# Nanobody variants against dynein light chain roadblock

The target is dynein light chain roadblock, from Bilateria.

Target sequence: MSSDIEETIKRIQSQKGVVGVIIMDNIGRAIRSTLDDETTNQHSLSLHQLCDKSKNTVKEMDASNDLTFLRLRTKKNEILVAPDKEYMIAVIYKAPA

Starting nanobody, numbered sequentially rather than by an antibody scheme: DVQLVESGGGLVQPGGSLRLSCAASGPGFSRYPMGWFRQAPGKEREFIGAILASSGSPYYALSEYGRFTISRDNSKNTLYLQMNSLRPEDTAVYYCAAGVFLLIPIVAAVGYWGQGTLVTVSS

This is the structural model for those sequences.
């Protein structure tokens, strides 16, 4: 993993409220994470499945369209997910009260 | 190292249009997602939009939908921002940005910044 990627992960993780950063390959395997292994494996699988379903939903609504970015807001967290050709990055924030 | 230099800023009347350019130099221009941010006086730097390194469609902040167009010309190593129907609240310093994870629309995801170009929208 290049030093550019490592520097970016550090910068994101150091932001206030960031719980974790997960980098996944295009099949949902975590290749880098700031979280423990158990949490990483569970989140990466769940987020990959969600992203796949979301991509299909966008295509069903408009076949000429593509999902580029997904934001999940829950009672306790906000999760930002960006799929790319080679990678998928997830950033998990603890939501402010 | 990637170097980014913005140009094309200036004074424009409300309702006008302006095209900003970002000349990129350094290795791997075509490898990085690129995008635009802006910073109005007294505000935090905010995301405008980005485009993948490959020829993917650009992606925009929802507040800017329909007025701004991002494009890139790999033969000239240049990223563009076409701004139409400009309003006084668009007055800001506009920054070109590049980074592997730039599709996440946060400042921390940016690997490289330009120096910025000022756009002033005023009658």
């Amino acid at each position: 993993m290049s030093s550019d990627i490592e520097e970016t992960i550090k910068r994101i993780q150091s932001q206030k409220g960031v719980v974790g950063v997960i980098i996944m390959d295009n099949i949902g395997r975590a290749i880098r994470s700031t979280l423990d292994d158990e949490t990483t494996n569970q989140h990466s699988l769940s987020l990959h499945q969600l992203c796949d379903k979301s991509k299909n939903t966008v295509k069903e609504m408009d076949a000429s369209n593509d999902l580029t970015f997904l934001r999940l807001r829950t009672k306790k967290n906000e999760i930002l997910v960006a799929p790319d050709k080679e990678y998928m990055i997830a950033v998990i924030y603890k939501a402010p009260a | 190292d990637v170097q980014l230099v913005e140009s094309g800023g200036g004074l424009v009347q409300p309702g006008g249009s302006l095209r900003l350019s970002c000349a990129a130099s350094g290795p791997g221009f075509s490898r990085y997602p690129m995008g635009w941010f802006r910073q109005a006086p007294g505000k935090e730097r905010e995301f405008i939009g980005a485009i993948l390194a490959s020829s993917g469609s650009p992606y925009y902040a929802l507040s800017e939908y329909g007025r701004f167009t991002i494009s890139r010309d790999n033969s000239k190593n240049t990223l563009y921002l076409q701004m139409n129907s400009l309003r006084p609240e668009d007055t800001a310093v506009y920054y070109c940005a590049a980074g592997v994870f730039l599709l996440i629309p946060i400042v921390a995801a940016v690997g490289y910044w330009g120096q910025g170009t000022l756009v002033t929208v005023s009658s």

Every structure and binding outcome here is a prediction from modeling, not a measurement.

1. What happens when the nanobody takes two CDR3 mutations, F to I at position 101 and P to V at position 105? In the starting design, our first reference, F101 rests against the target's I5, T8, I23 and I89, and P105 against its F69. The pair is predicted to impair binding and is dropped. The variant has no reliable modeled pose. Isoleucine may fill less space than the aromatic ring, or valine may loosen the loop, but the two effects cannot be separated.

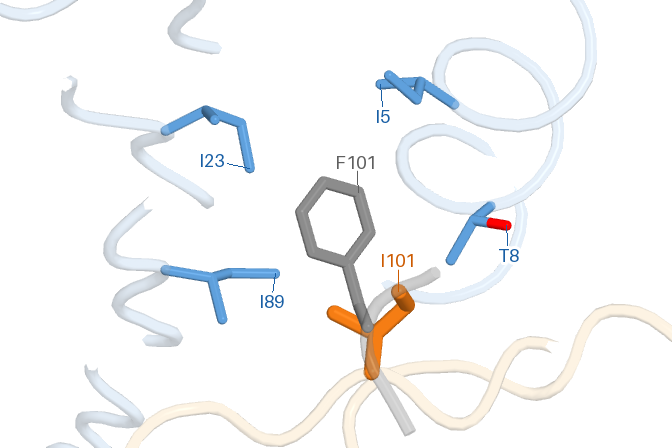
F to I at position 101, overlaid on the reference pose, with the old side chain gray, the new one orange and target residues I5, T8, I23 and I89 blue. Dashes in these pictures mark polar contacts in a single prediction; the text goes by what most predictions agree on, which may be fewer bonds.

2. How does F to D at position 101 fare on its own? This exchanges the same ring, lying among the target's I5, T8, I23 and I89, for a short acid. The mutation is predicted to be deleterious, so F101 stays. The variant cannot be placed with confidence, but a charge would probably give up its water and get little in return among these mostly nonpolar residues.

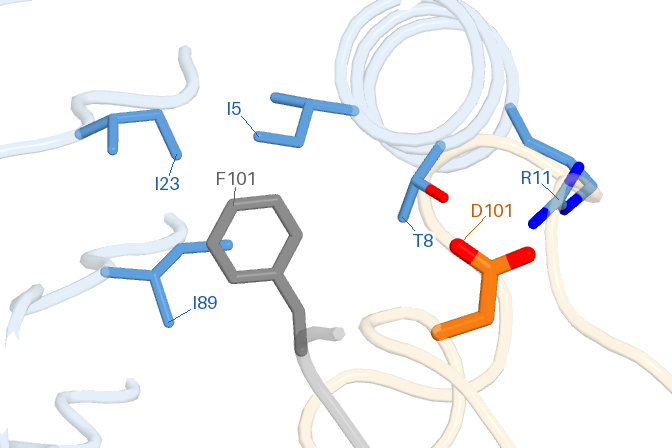
F to D at position 101, overlaid on the reference pose, with target residues I5, T8, R11, I23 and I89.

3. Does S to G at position 54 make a difference? This CDR2 serine has no lasting contact with the target. The mutation is predicted to be neutral, and the reference is unchanged. Glycine makes no lasting contact either, which probably explains the indifference. Elsewhere, the binder's I104 picks up a contact with the target's F69, to no evident benefit.

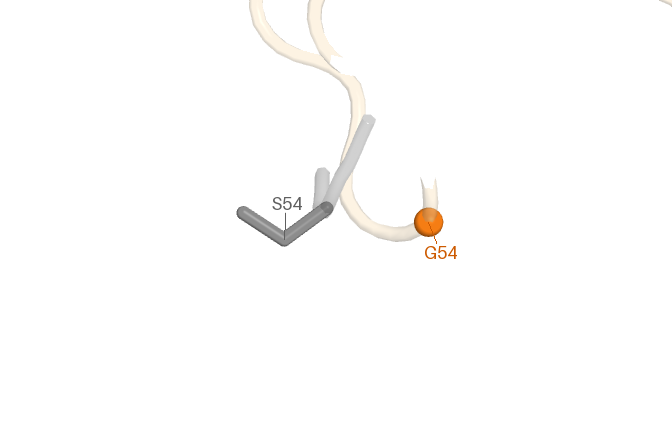
S to G at position 54, with no target residue near enough to draw.

4. What about A to F at position 108? This CDR3 alanine sits against the target's R11, I12 and Q15, and its backbone hydrogen bonds to R11. The change is predicted to be damaging, and alanine is retained. No trustworthy pose emerges. The loop seems to run so close to the target here that a methyl group fits where a ring would push the backbone away.

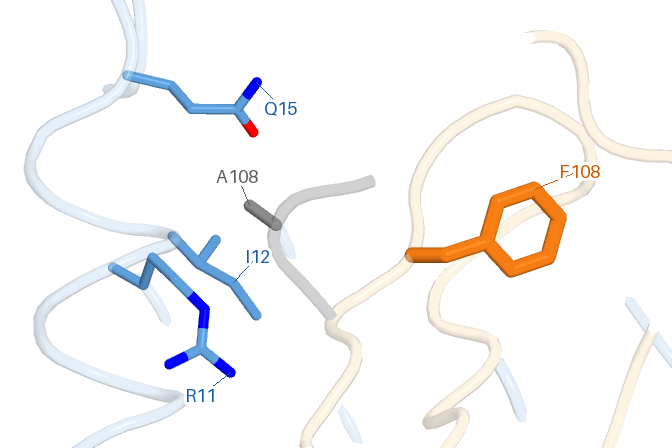
A to F at position 108, overlaid on the reference pose, with target residues R11, I12 and Q15.

5. Next door, what does A to Q at position 109 do? The alanine only grazes the target's T8, R11 and I12. Glutamine is predicted to impair binding and is not kept. Without a dependable pose the reason is uncertain, but light contact need not mean spare room, and a longer, polar side chain may crowd the target's helix.

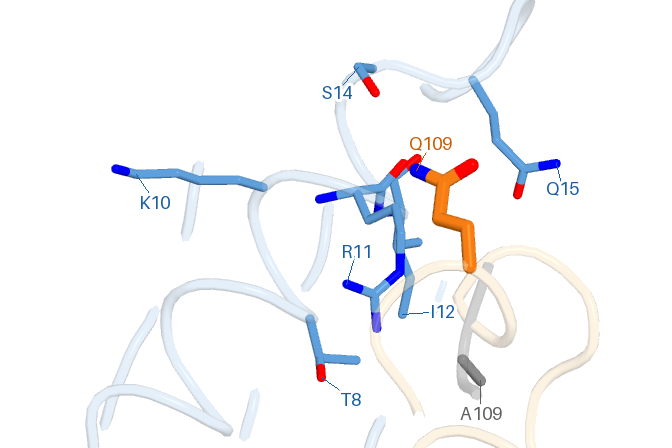
A to Q at position 109, overlaid on the reference pose, with target residues including T8, R11, I12 and Q15.

6. What comes of pairing Y to L at position 59 with I to L at position 104? Y59, in CDR2, leans on the target's T68, while I104, in CDR3, meets its strand residues L80, A82 and I89. Together the mutations are predicted to improve binding, and this variant becomes the reference. L59 only brushes the target's T68 and F69, and L104 keeps the partners isoleucine had. Leucine's different branching may suit that nonpolar surface, though the contacts do not explain the gain or show which mutation supplies it.

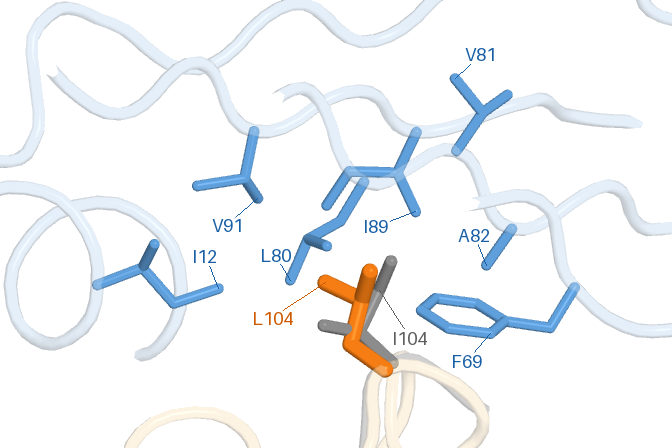
I to L at position 104, with target residues including F69, L80, A82, I89 and V91.

7. How does the interface respond to L to Y at position 103? This CDR3 leucine makes glancing contact with the target's T68, F69, A82 and P83. Tyrosine is predicted to be tolerated, with no clear gain, so leucine stays. The ring settles against the target's A82 and D84, and the binder's S54 now meets the target's K85. These added contacts may be offset by the cost of accommodating a larger side chain.

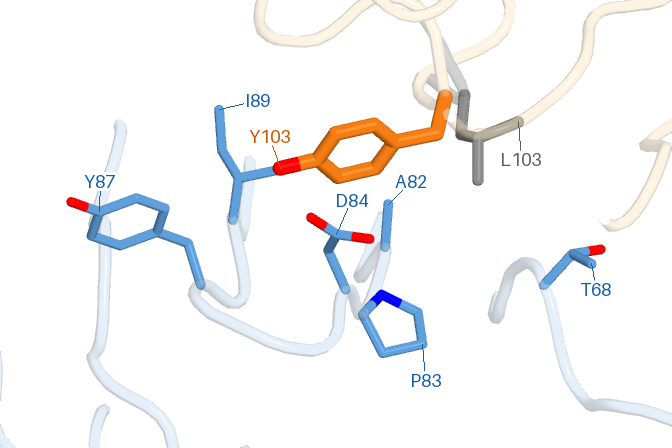
L to Y at position 103, with target residues T68, A82, P83, D84, Y87 and I89.

8. What follows from L to R at position 52? The leucine, in CDR2, scarcely reaches the target's D84. The mutation is predicted to be beneficial and joins the reference. Arginine forms a salt bridge with D84 and a hydrogen bond to the backbone of the target's P83. A long, positively charged side chain likely complements this acidic loop in a way that leucine cannot.

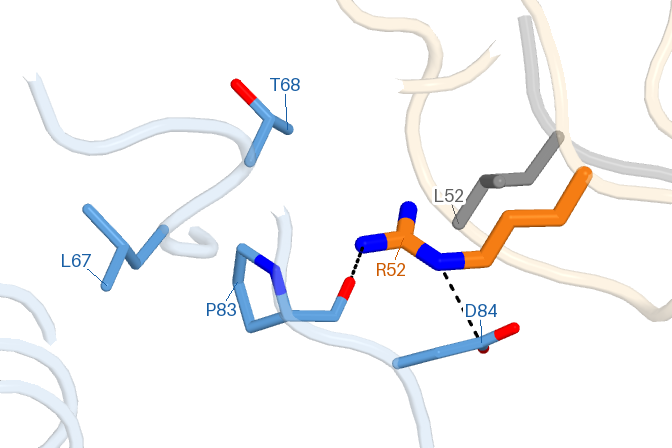
L to R at position 52, with target residues L67, T68, P83 and D84.

9. Does P to T at position 58 matter? This CDR2 proline has only a faint contact with the target's T68. Threonine is predicted to be advantageous and is carried forward. It touches T68 just as faintly, and the binder's L59 loses its own contact with that residue. The contacts therefore offer no explanation, though removing proline's constraint might let the CDR2 backbone settle more comfortably.

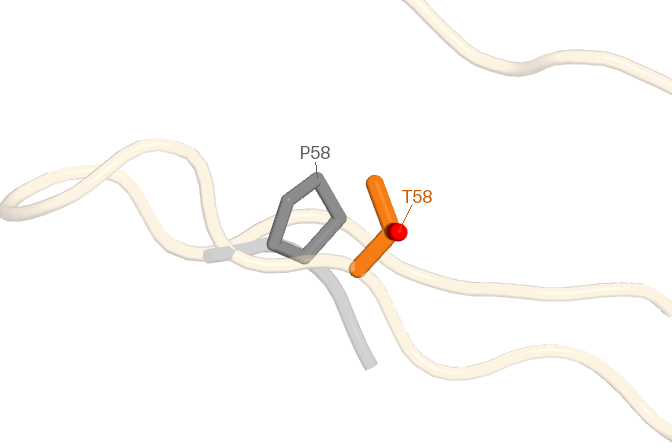
P to T at position 58, with no target residue close enough to be shown.

10. How does F to D at position 101 behave in the updated reference? The binder's F101 still lies against the target's I5, T8, I23 and I89. This time the mutation is predicted to be severely damaging, and it is again set aside. As before, there is no reliable pose. The gains made elsewhere apparently cannot make up for putting an acid in this hydrophobic patch.

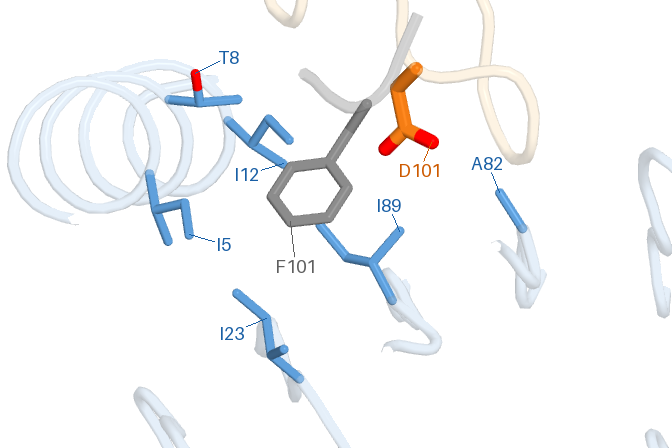
F to D at position 101, overlaid on the reference pose, with target residues I5, T8, I12, I23, A82 and I89.

11. What if R to I at position 52 comes with P to M at position 105? In the current reference, R52 forms a salt bridge with the target's D84, hydrogen bonds to the backbone of L67 and P83, and rests against T68 and D84. The binder's P105 sits on the target's F69. The combination is predicted to impair binding greatly, and neither mutation is kept. I52 has no stable contact, while M105 still reaches F69. Losing arginine's polar interactions is a plausible cause, but replacing the proline may also hurt.

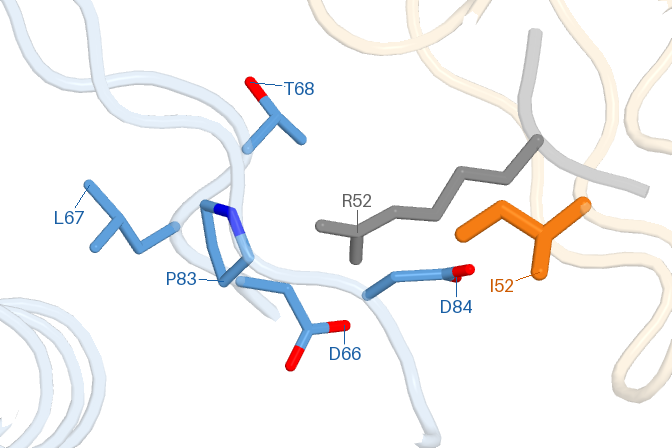
R to I at position 52, with target residues D66, L67, T68, P83 and D84.

12. What is the effect of A to N at position 109? Here the alanine lightly touches the target's T8 and R11. Asparagine is predicted to be strongly deleterious, so the reference stands. The variant cannot be confidently positioned. Since glutamine also loses ground here, the site may need a very small side chain, or it may disfavor polar amides.

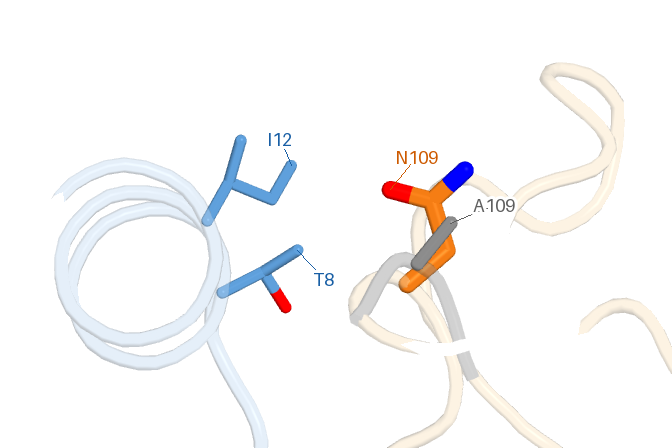
A to N at position 109, overlaid on the reference pose, with target residues T8 and I12.

13. How do L to I at position 103 and G to D at position 111 work together? Both CDR3 residues make only marginal contact, L103 with the target's T68, F69 and A82, and G111 with its R11. The pair is predicted to improve binding and gives a new reference. I103 nestles against the target's A82, D84, Y87 and I89, while D111 hydrogen bonds to T8 and forms a salt bridge with R11. The binder's V100 and F101 also engage the target's Y87, and R52 hydrogen bonds to the backbone of its T68, although L104 loses contact with its V91. Closer packing and charge pairing could both contribute, and neither is tested alone.

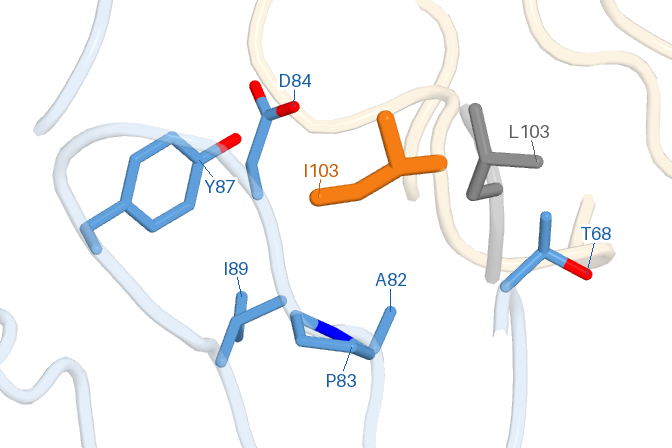
L to I at position 103, with target residues T68, A82, P83, D84, Y87 and I89.

14. Over in CDR1, what does G to T at position 28 change? The glycine has no persistent contact with the target. The mutation is predicted to be neutral and is not adopted. Threonine finds no steady partner either, which suggests that this position lies outside the interface.

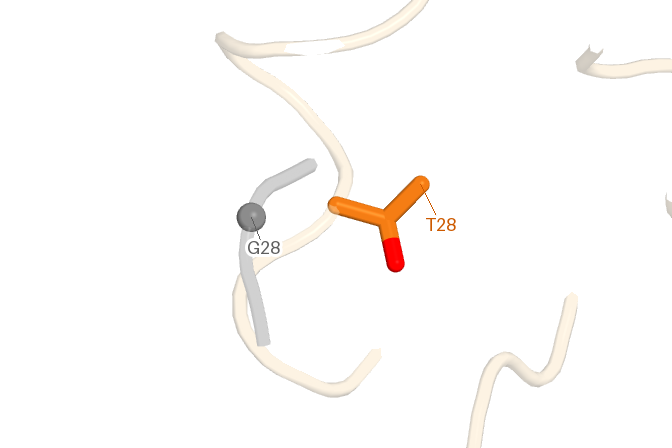
G to T at position 28, with no target residue within drawing range.

15. What results from I to F at position 103 alongside I to D at position 106? The binder's I103 contacts the target's A82, D84, Y87 and I89, and I106 lies against its I12. These mutations are predicted to be highly damaging, and both isoleucines stay. No dependable pose is available. An acid beside the nonpolar I12 is a reasonable suspect, since tyrosine is tolerated at position 103 in trial 7. That trial uses a different reference, however, so phenylalanine may share the blame.

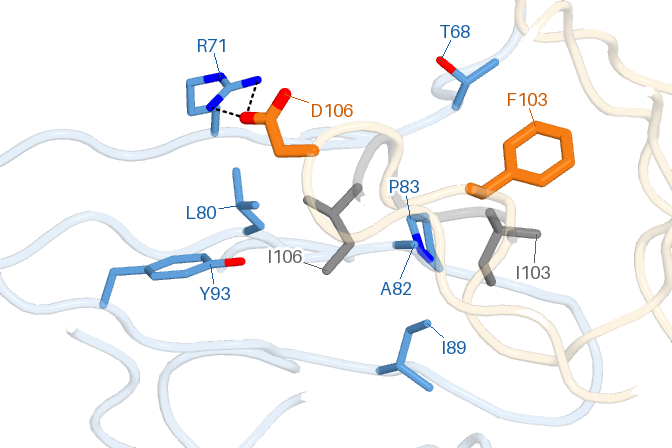
I to F at position 103 and I to D at position 106, with target residues including T68, L80, A82, P83 and I89.

16. How does V to M at position 110 play out? This CDR3 valine engages the target through a backbone hydrogen bond to R11. Methionine is predicted to impair binding sharply and is not retained. The hydrogen bond survives, and the binder's L102 gains contact with the target's I89. However, F101 loses the target's T8 and I89, and V100 loses its backbone hydrogen bond to the target's Y87. The compact, branched valine may help hold CDR3 in the shape those contacts require.

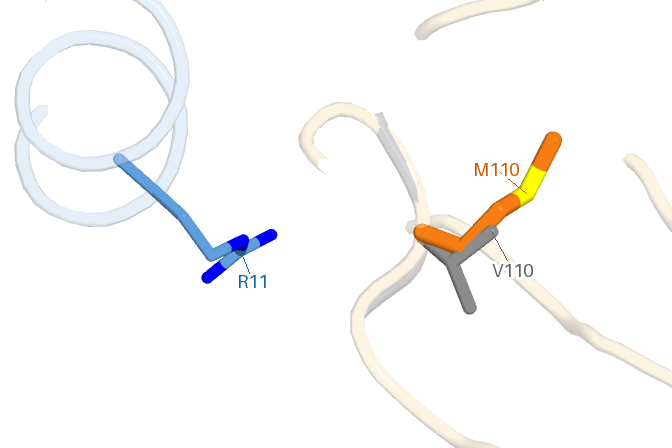
V to M at position 110, with target residue R11.

The best design in the series is the variant from trial 13, which is predicted to bind far better than the start. It carries L to R at position 52, P to T at position 58, Y to L at position 59, L to I at position 103, I to L at position 104 and G to D at position 111.

Final sequence: DVQLVESGGGLVQPGGSLRLSCAASGPGFSRYPMGWFRQAPGKEREFIGAIRASSGSTLYALSEYGRFTISRDNSKNTLYLQMNSLRPEDTAVYYCAAGVFLILPIVAAVDYWGQGTLVTVSS

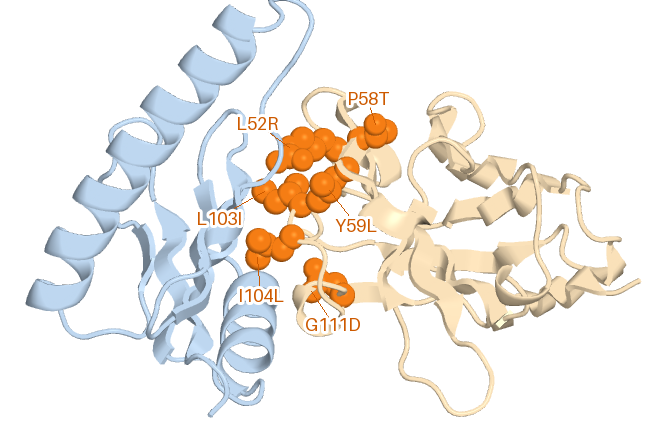
The whole final complex, with the target pale blue, the binder pale orange and the side chains that differ from the start shown as orange spheres.

Against this target, the predictions favor a hydrophobic CDR3 spread across the helix and the neighboring strands. An aromatic F101 spans the target's I5, T8, I23, Y87 and I89. Aliphatic side chains at binder positions 103 and 104 cover the surface around the target's A82 and I89, while P105 meets its F69 and I106 its I12. Positions 103 to 106 are mostly tested in paired mutations, so their individual preferences are less certain.

Around that core, the predictions favor complementary charges: arginine at position 52 for the target's D84 and, on the evidence of a paired mutation, aspartate at position 111 for its R11. Near the helix they favor small alanines at positions 108 and 109 and valine at 110, with the backbone at 108 and 110 hydrogen bonding to R11. The binder's T58 and L59 also belong to the preferred design, though their contacts do not reveal why.

The changes to avoid, by these predictions, are an acid at position 101 and probably 106, larger side chains at positions 108 to 110, and combinations that remove R52 or P105.